Designing a minibinder for an S-protein homolog

The starting design is an 89-residue minibinder lying against the strands and adjoining loops of an S-protein homolog from Phtheirospermum japonicum, possibly one domain of that protein. Every structure here, like every gain, loss or tie, is a computational estimate and not a measurement.

Target sequence: MLIPSEGFDFFKKVRVLVQNSVPKNHNITIHCWSSEDDLGTHKLAPNAIFSWHFRVNWKLSTKFLCDFTTVYGSGNYAVYDSIQAESCHRYCFWKIKEEGPCLIVPNEKEYAYCQDWKHPATNALAPNALAPN

Starting binder: MFKELLKAFKEQLKELAEDRGGDSKVLIKEAFDIFLDAMEDLMEEIDEANAENDADQDYRIIKDPEEIRYIEEGFELKSEAFRFLRSLQ

Predicted structure:
Amino acid sequence: MLIPSEGFDFFKKVRVLVQNSVPKNHNITIHCWSSEDDLGTHKLAPNAIFSWHFRVNWKLSTKFLCDFTTVYGSGNYAVYDSIQAESCHRYCFWKIKEEGPCLIVPNEKEYAYCQDWKHPATNALAPNALAPN
Amino acid sequence: MFKELLKAFKEQLKELAEDRGGDSKVLIKEAFDIFLDAMEDLMEEIDEANAENDADQDYRIIKDPEEIRYIEEGFELKSEAFRFLRSLQ
Repeated sequence: MLIPSEGFDFFKKVRVLVQNSVPKNHNITIHCWSSEDDLGTHKLAPNAIFSWHFRVNWKLSTKFLCDFTTVYGSGNYAVYDSIQAESCHRYCFWKIKEEGPCLIVPNEKEYAYCQDWKHPATNALAPNALAPN
Repeated sequence: MFKELLKAFKEQLKELAEDRGGDSKVLIKEAFDIFLDAMEDLMEEIDEANAENDADQDYRIIKDPEEIRYIEEGFELKSEAFRFLRSLQ
């Protein structure tokens, strides 16, 4: 591990963006936090983006977790850690889709590292979606 | 203002795609650094426009379709730039 010097605290600002990209115009609920910050629980309208930024220079192990709750599924996911930092290059854009949270990788259009819902919702995958409740 | 930043990035990427004879890795890295700076300027403007949220909030919720489109367009350009880089290697 490199030991930071006085000048090492100029590390880059990182921004995470989480977009409600689920189909059929449903709201989603998100709750994001780290060991130092709790961003609260929010209902996110269709297509809206929840965004925050932080510096990583003094917190080499910075990690943000989010609980996502949608009509298609729910779960807790790491939306930022040292592994995603390599893929995000300071801008981590997550689209929350029907299948789960998807990190947009910069070198492919719509290419994403998608994770399945840890708790698929019964109604989201209900047979005959002609009559959603 | 952020329209002009994205337009400038698009023009620089187009110029880089036409210049296939130079040191393309350096030119592509320079274009990517310009994209990152433009995204930072874009997000600062969007954060200010959405400051009607509590000033103590550490986050912003972006609902304006035009702002959302600019963010999405910026990430599409980022993806195109990286795809171009990959095609040169």

The binder's strand pairs with the target's at Ile49 and Ser51. Its second helix meets the target's Arg15, Leu17, His89 and Tyr91, while its third runs from the target's Ile49 past Phe93 to Pro106. Each step swaps binder residues in the reference, the best design so far.

1. What comes of changing isoleucine 71 to valine? The design scores level with the reference. The smaller third-helix side chain still touches the target's Leu17 and Ile49 and adds Phe93, so one less carbon seems tolerable.

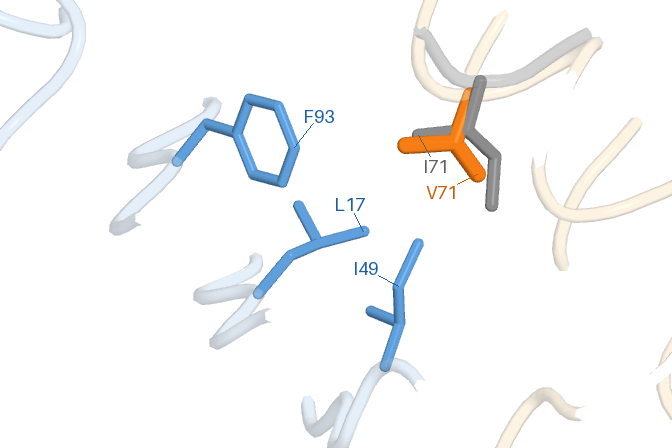
Isoleucine 71 to valine beside the target's Leu17, Ile49 and Phe93, with the old side chain gray, the new one orange and target residues blue. In every panel, a dashed line is a polar contact in that particular model; the discussion ignores those that don't recur across predictions.

2. How does isoleucine 62 to alanine fare? It makes no real difference. This strand position loses its packing against the target's Ile49 but keeps the backbone hydrogen bond, which may matter more.

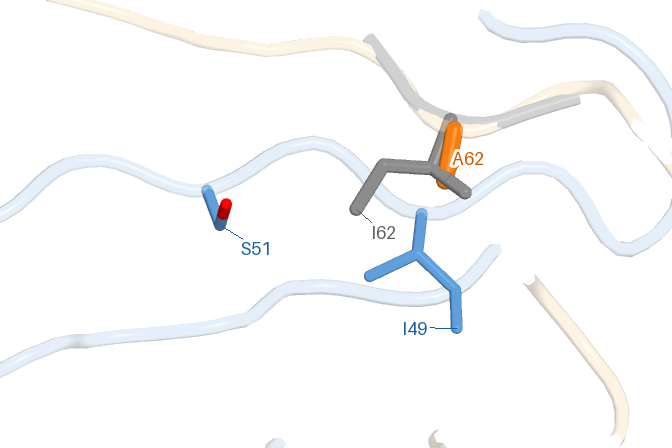
Isoleucine 62 to alanine, with the target's Ile49 and Ser51.

3. What follows from arginine 60 to histidine, isoleucine 71 to serine and phenylalanine 82 to tyrosine? The design scores far below the reference. No reliable pose emerges, so new contacts cannot be read. Polar serine may be ill suited to the hydrophobic site at the target's Leu17 and Ile49, but no swap is tested alone here.

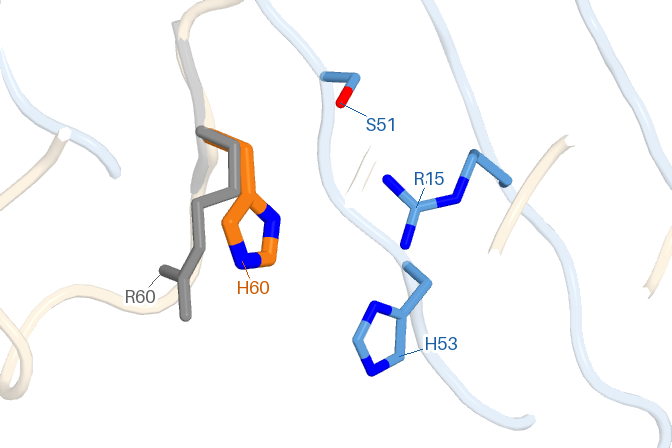
Arginine 60 to histidine, with the target's Arg15, Ser51 and His53.

4. Does phenylalanine 32 to histidine change the standing? No, the designs tie. The old second-helix ring rests on the target's His89, while the more polar one only grazes it, suggesting that close packing here is dispensable.

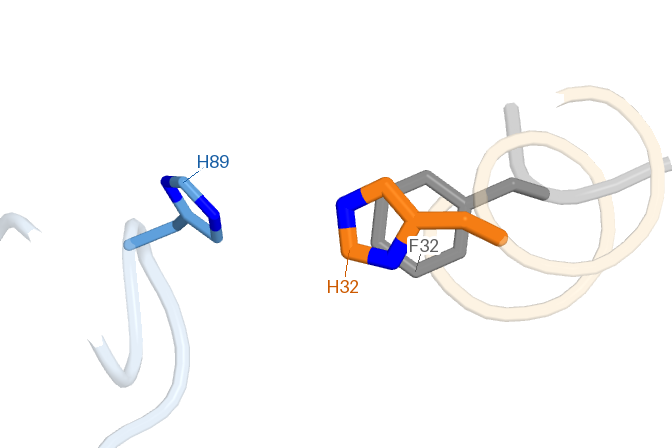
Phenylalanine 32 to histidine, with the target's His89.

5. Where do isoleucine 62 to tyrosine, lysine 78 to valine and arginine 86 to tyrosine leave the design? About even with the reference. The binder's Tyr62 keeps its strand pairing and spreads onto the target's Ser51. In the third helix, Val78 gives up the target's Cys88 and Pro106, and Tyr86 loses the salt bridge to the target's Glu108. New salt bridges to the target's Arg90 may compensate.

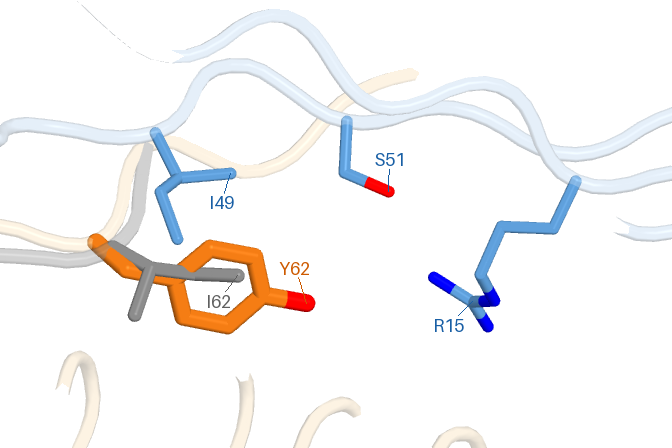
Isoleucine 62 to tyrosine, with the target's Arg15, Ile49 and Ser51.

6. What about phenylalanine 2 to tyrosine, phenylalanine 32 to leucine and serine 79 to aspartate? The result is another tie. Binder position 2, in the first helix, stays off the interface. Leucine takes over the packing on the target's His89, and aspartate only brushes the target's Pro106 and Asn107.

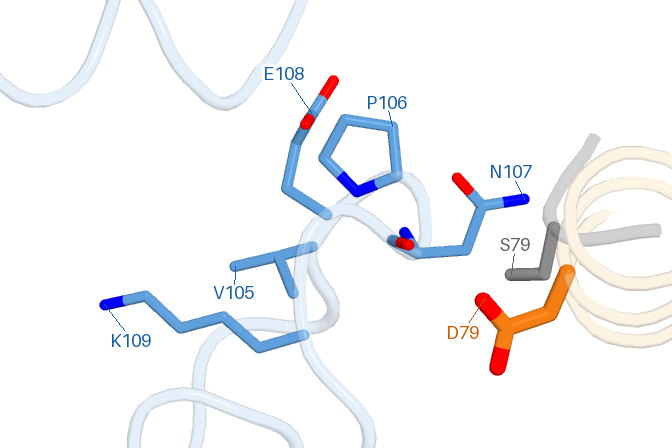
Serine 79 to aspartate, with the target's loop from Val105 to Lys109.

7. How do lysine 63 to arginine and isoleucine 68 to threonine compare? They score alongside the reference. Binder loop position 63 still just skims the target's Ala48. Threonine, branched like isoleucine, preserves the third helix's contact with the target's Ile49.

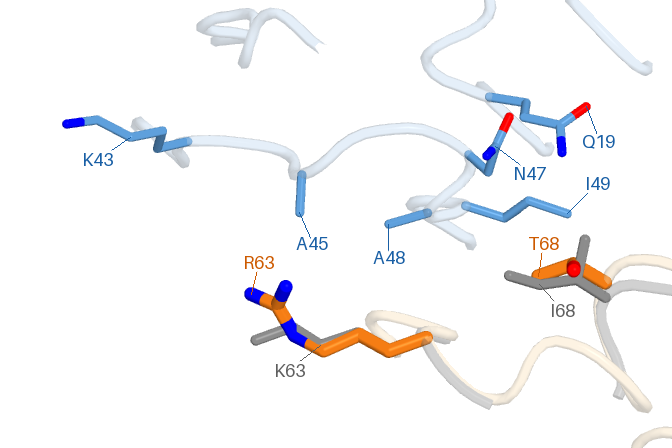
Isoleucine 68 to threonine and lysine 63 to arginine, with target residues including Asn47, Ala48 and Ile49.

8. What does phenylalanine 32 to methionine do? It leaves the standing unchanged. Methionine lies against the target's His89 as the ring did, so this contact apparently needs no aromatic group.

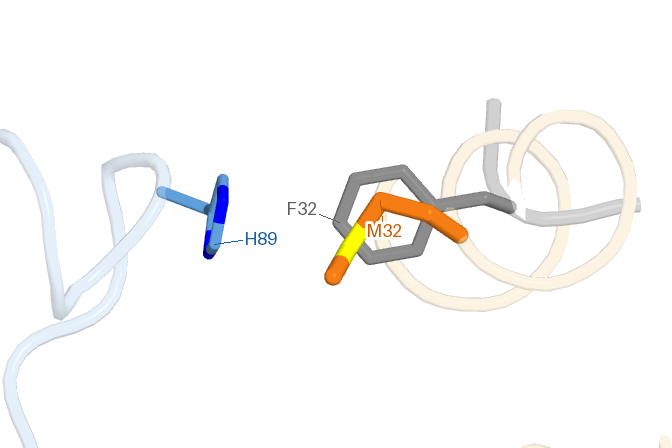
Phenylalanine 32 to methionine, with the target's His89.

9. What happens with leucine 36 to glutamate and serine 79 to histidine? The design scores above the reference and replaces it. In the second helix, glutamate keeps leucine's contact with the target's Tyr91 and adds the oppositely charged Arg90. Histidine settles against the target's Pro106 and Tyr111, where serine hardly reached the proline. Either could explain the gain, and both carry forward.

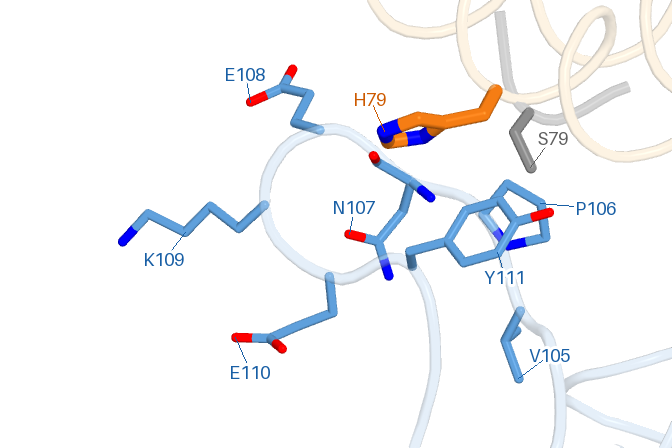
Serine 79 to histidine, with the target's loop from Val105 to Tyr111.

10. How do methionine 43 to serine, arginine 60 to methionine and glutamate 76 to glutamine turn out? They score below the reference. Serine, in the second helix, trades packing on the target's Arg15 and Leu17 for a hydrogen bond to the arginine. Binder positions 60 and 76 keep their contacts, so the lost hydrophobic cover is a plausible cause, though not an isolated one.

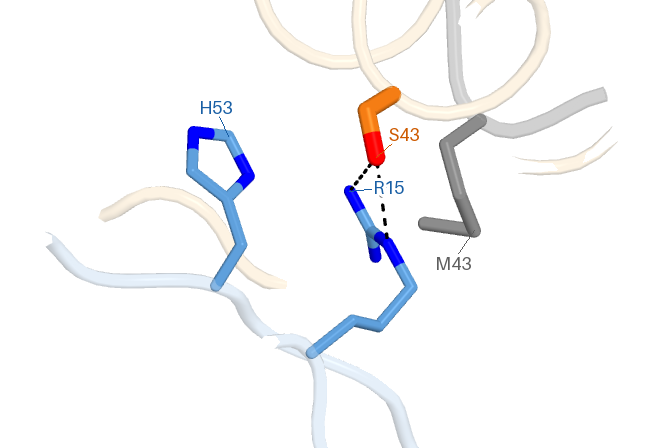
Methionine 43 to serine, with the target's Arg15 and His53 and the old binder laid onto the new pose.

11. What is the effect of arginine 60 to lysine, isoleucine 68 to leucine and phenylalanine 75 to glutamate? Overall, a draw. Lysine maintains strand pairing, and leucine adds the target's Asn47 to its contact with Ile49. Glutamate, in the third helix, retains the target's Phe93 but loses Ile104. The contacts do not explain why a charge is tolerated on this hydrophobic patch.

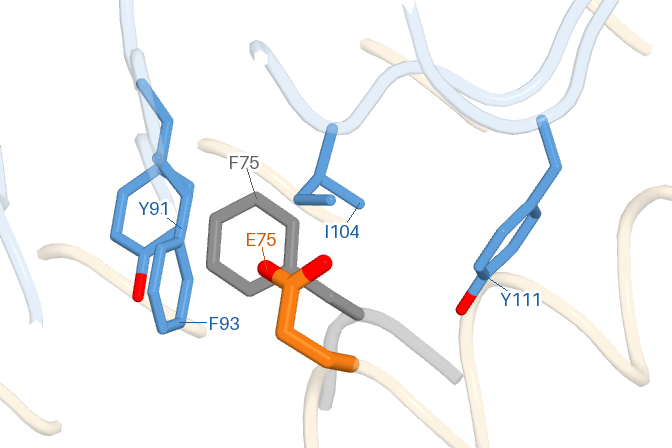
Phenylalanine 75 to glutamate, with the target's Tyr91, Phe93, Ile104 and Tyr111.

12. Do asparagine 53 to glutamate and arginine 86 to leucine shift anything? The design stays level. Binder loop position 53 has no lasting contact either way. Leucine leans on the target's Glu108, which arginine only grazed, to no evident benefit.

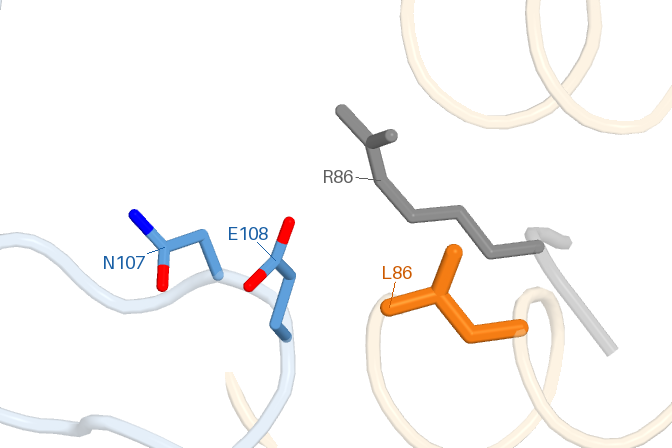
Arginine 86 to leucine, with the target's Asn107 and Glu108.

13. What results from tyrosine 59 to arginine and arginine 86 to histidine? The score is much the same. On the strand, arginine keeps the target's Phe50, exchanges His42 for Leu39 and Trp52, and bonds to the Asp38 backbone. Histidine hydrogen-bonds to the target's Glu108. The new contacts may merely balance the lost ring.

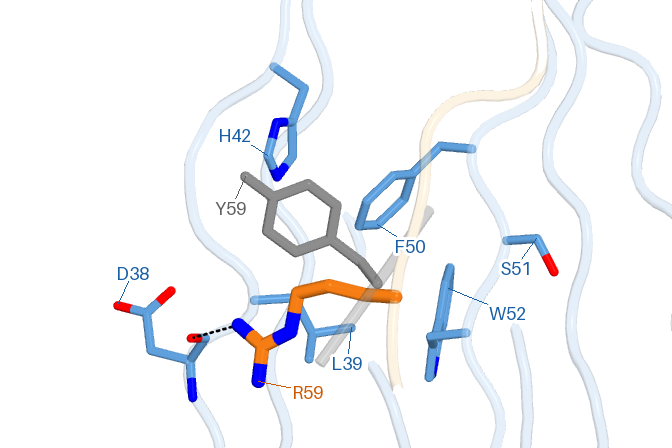
Tyrosine 59 to arginine, with target residues including Asp38, Leu39, His42, Phe50 and Trp52.

14. Where does arginine 83 to methionine land? Even with the reference. This third-helix position, previously free of steady contact, now touches the target's Lys109, but an added contact at the rim seems to count for little.

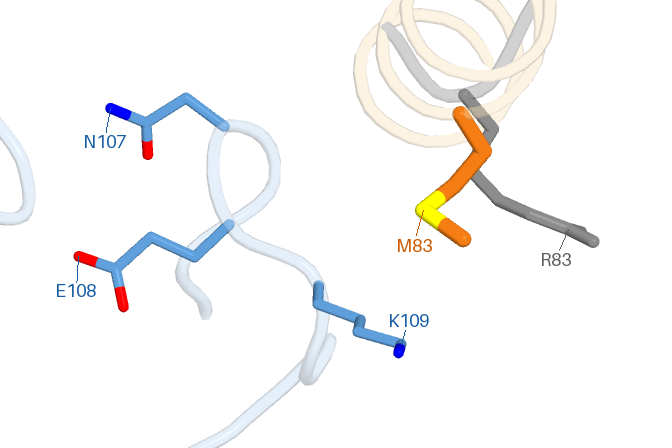
Arginine 83 to methionine, with the target's Asn107, Glu108 and Lys109.

15. What about aspartate 47 to glutamate, histidine 79 to aspartate and arginine 86 to leucine? Together they are neutral. The longer acid preserves the second helix's salt bridge to the target's Arg15, and leucine again meets the target's Glu108. Aspartate still contacts the target's Pro106 and Tyr111, so a ring at binder position 79 appears optional.

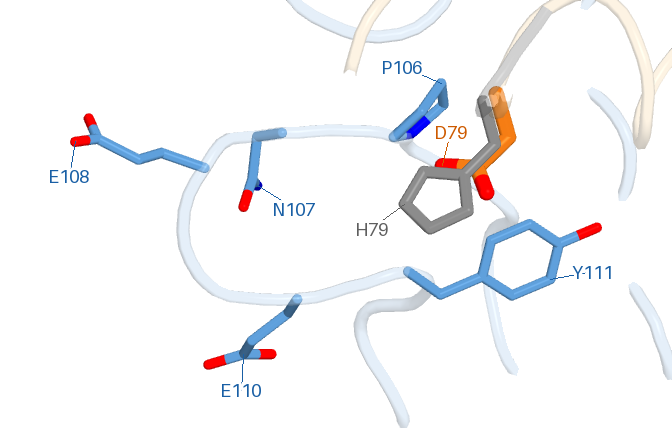
Histidine 79 to aspartate, with target residues including Pro106 and Tyr111.

16. How does arginine 60 to lysine do alone? It matches the reference. The hydrogen bond to the target's Ser51 runs between backbones, and lysine keeps it along with the positive charge.

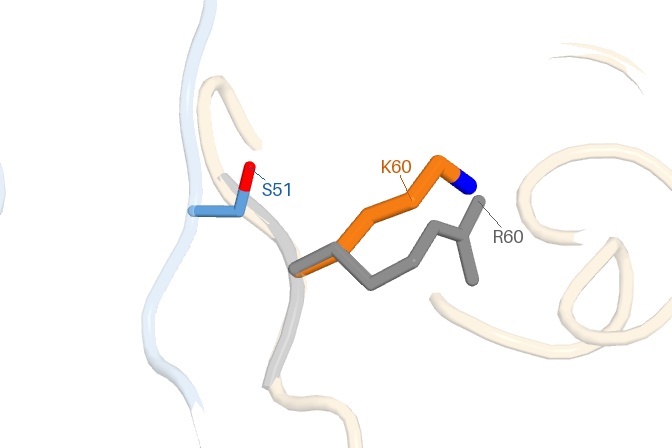
Arginine 60 to lysine, with the target's Ser51.

17. What comes of phenylalanine 32 to alanine, aspartate 47 to glycine and phenylalanine 75 to tyrosine? The design scores below the reference. Alanine loses the target's His89, and glycine forfeits the salt bridge to the target's Arg15 and may loosen the helix. Tyrosine keeps the target's Phe93 and Ile104 and adds Pro106. The shortened side chains are the likelier causes, though their effects cannot be separated.

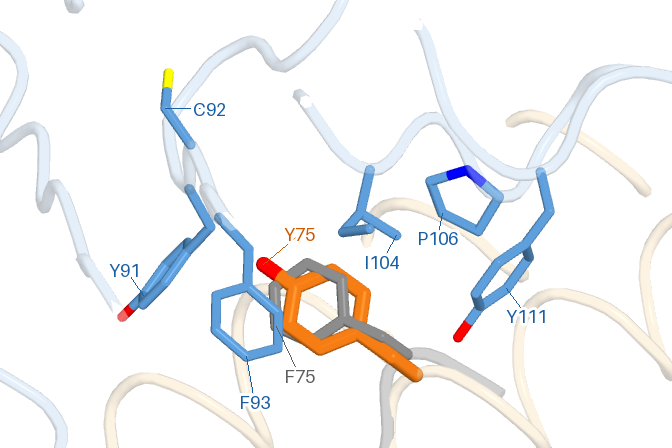
Phenylalanine 75 to tyrosine, with target residues including Tyr91, Phe93, Ile104 and Pro106.

18. How does phenylalanine 82 to tyrosine do alone? It scores above the reference and is carried forward. Phenylalanine only skimmed the target's Pro106, whereas tyrosine lies against both Pro106 and Asn107. A ring with a polar tip plausibly suits this partly polar loop. That casts suspicion on the other swaps in step 3, although the reference differed then.

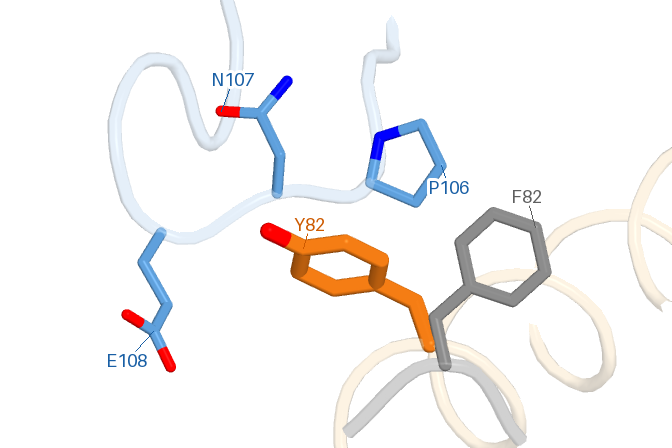
Phenylalanine 82 to tyrosine, with the target's Pro106, Asn107 and Glu108.

19. What follows from phenylalanine 35 to tryptophan, glutamate 36 to serine and lysine 78 to arginine? The design scores above the reference, and all are kept. In the second helix, tryptophan rests on the target's Tyr91, which phenylalanine scarcely reached; serine keeps that tyrosine but releases the target's Arg90. Arginine retains lysine's contact with the target's Pro106 and adds hydrogen bonds to the backbone of Cys88, Tyr91 and Ile104. Its branched tip suits such bonding, but no swap can take sole credit.

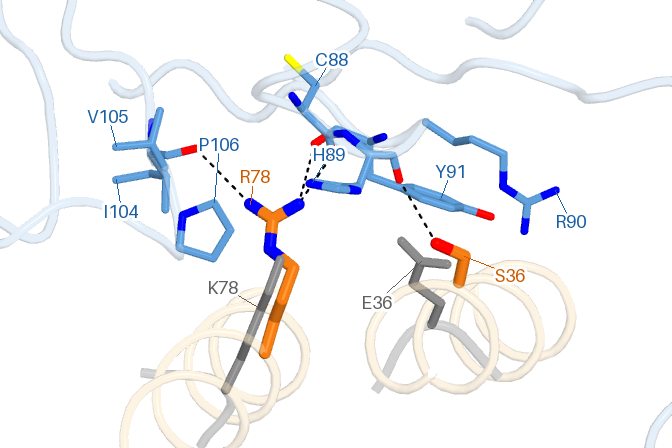
Glutamate 36 to serine and lysine 78 to arginine, with target residues including Cys88, Arg90, Tyr91, Ile104 and Pro106.

This last design is the best overall, scoring far above the start with a confidently predicted interface. It differs from the start at Trp35, Ser36, Arg78, His79 and Tyr82.

Final binder: MFKELLKAFKEQLKELAEDRGGDSKVLIKEAFDIWSDAMEDLMEEIDEANAENDADQDYRIIKDPEEIRYIEEGFELRHEAYRFLRSLQ

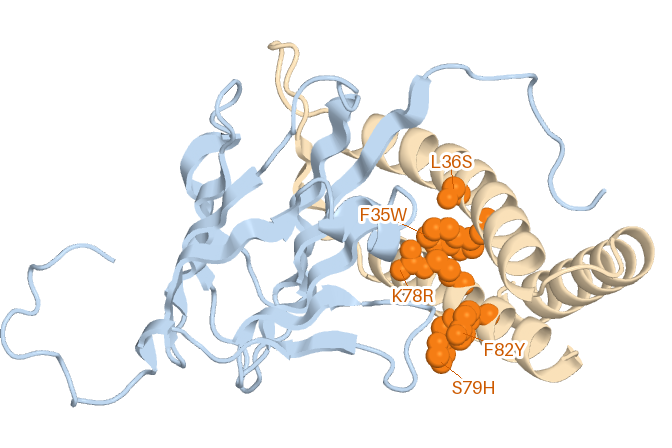
The final complex, with the target pale blue, the binder pale orange and side chains that differ from the start as orange spheres.

The predictions favor a binder that pairs its backbone at positions 60 and 62 with the target's strand, covers the target's Leu17 and Ile49 with hydrophobic residues at 43 and 71, and offers the target's Arg15 an acid at 47. The clearest single gain is tyrosine at 82, against the target's Pro106 and Asn107. Tryptophan at 35 against the target's Tyr91, arginine at 78 for backbone bonding and histidine at 79 beside the target's Tyr111 are favored as parts of combinations. Binder positions 62, 68 and 86 accept varied side chains, and 32 accepts several sizable ones. The predictions caution against serine at 43 or 71, glycine at 47 and alanine at 32, though each was tried only alongside other swaps.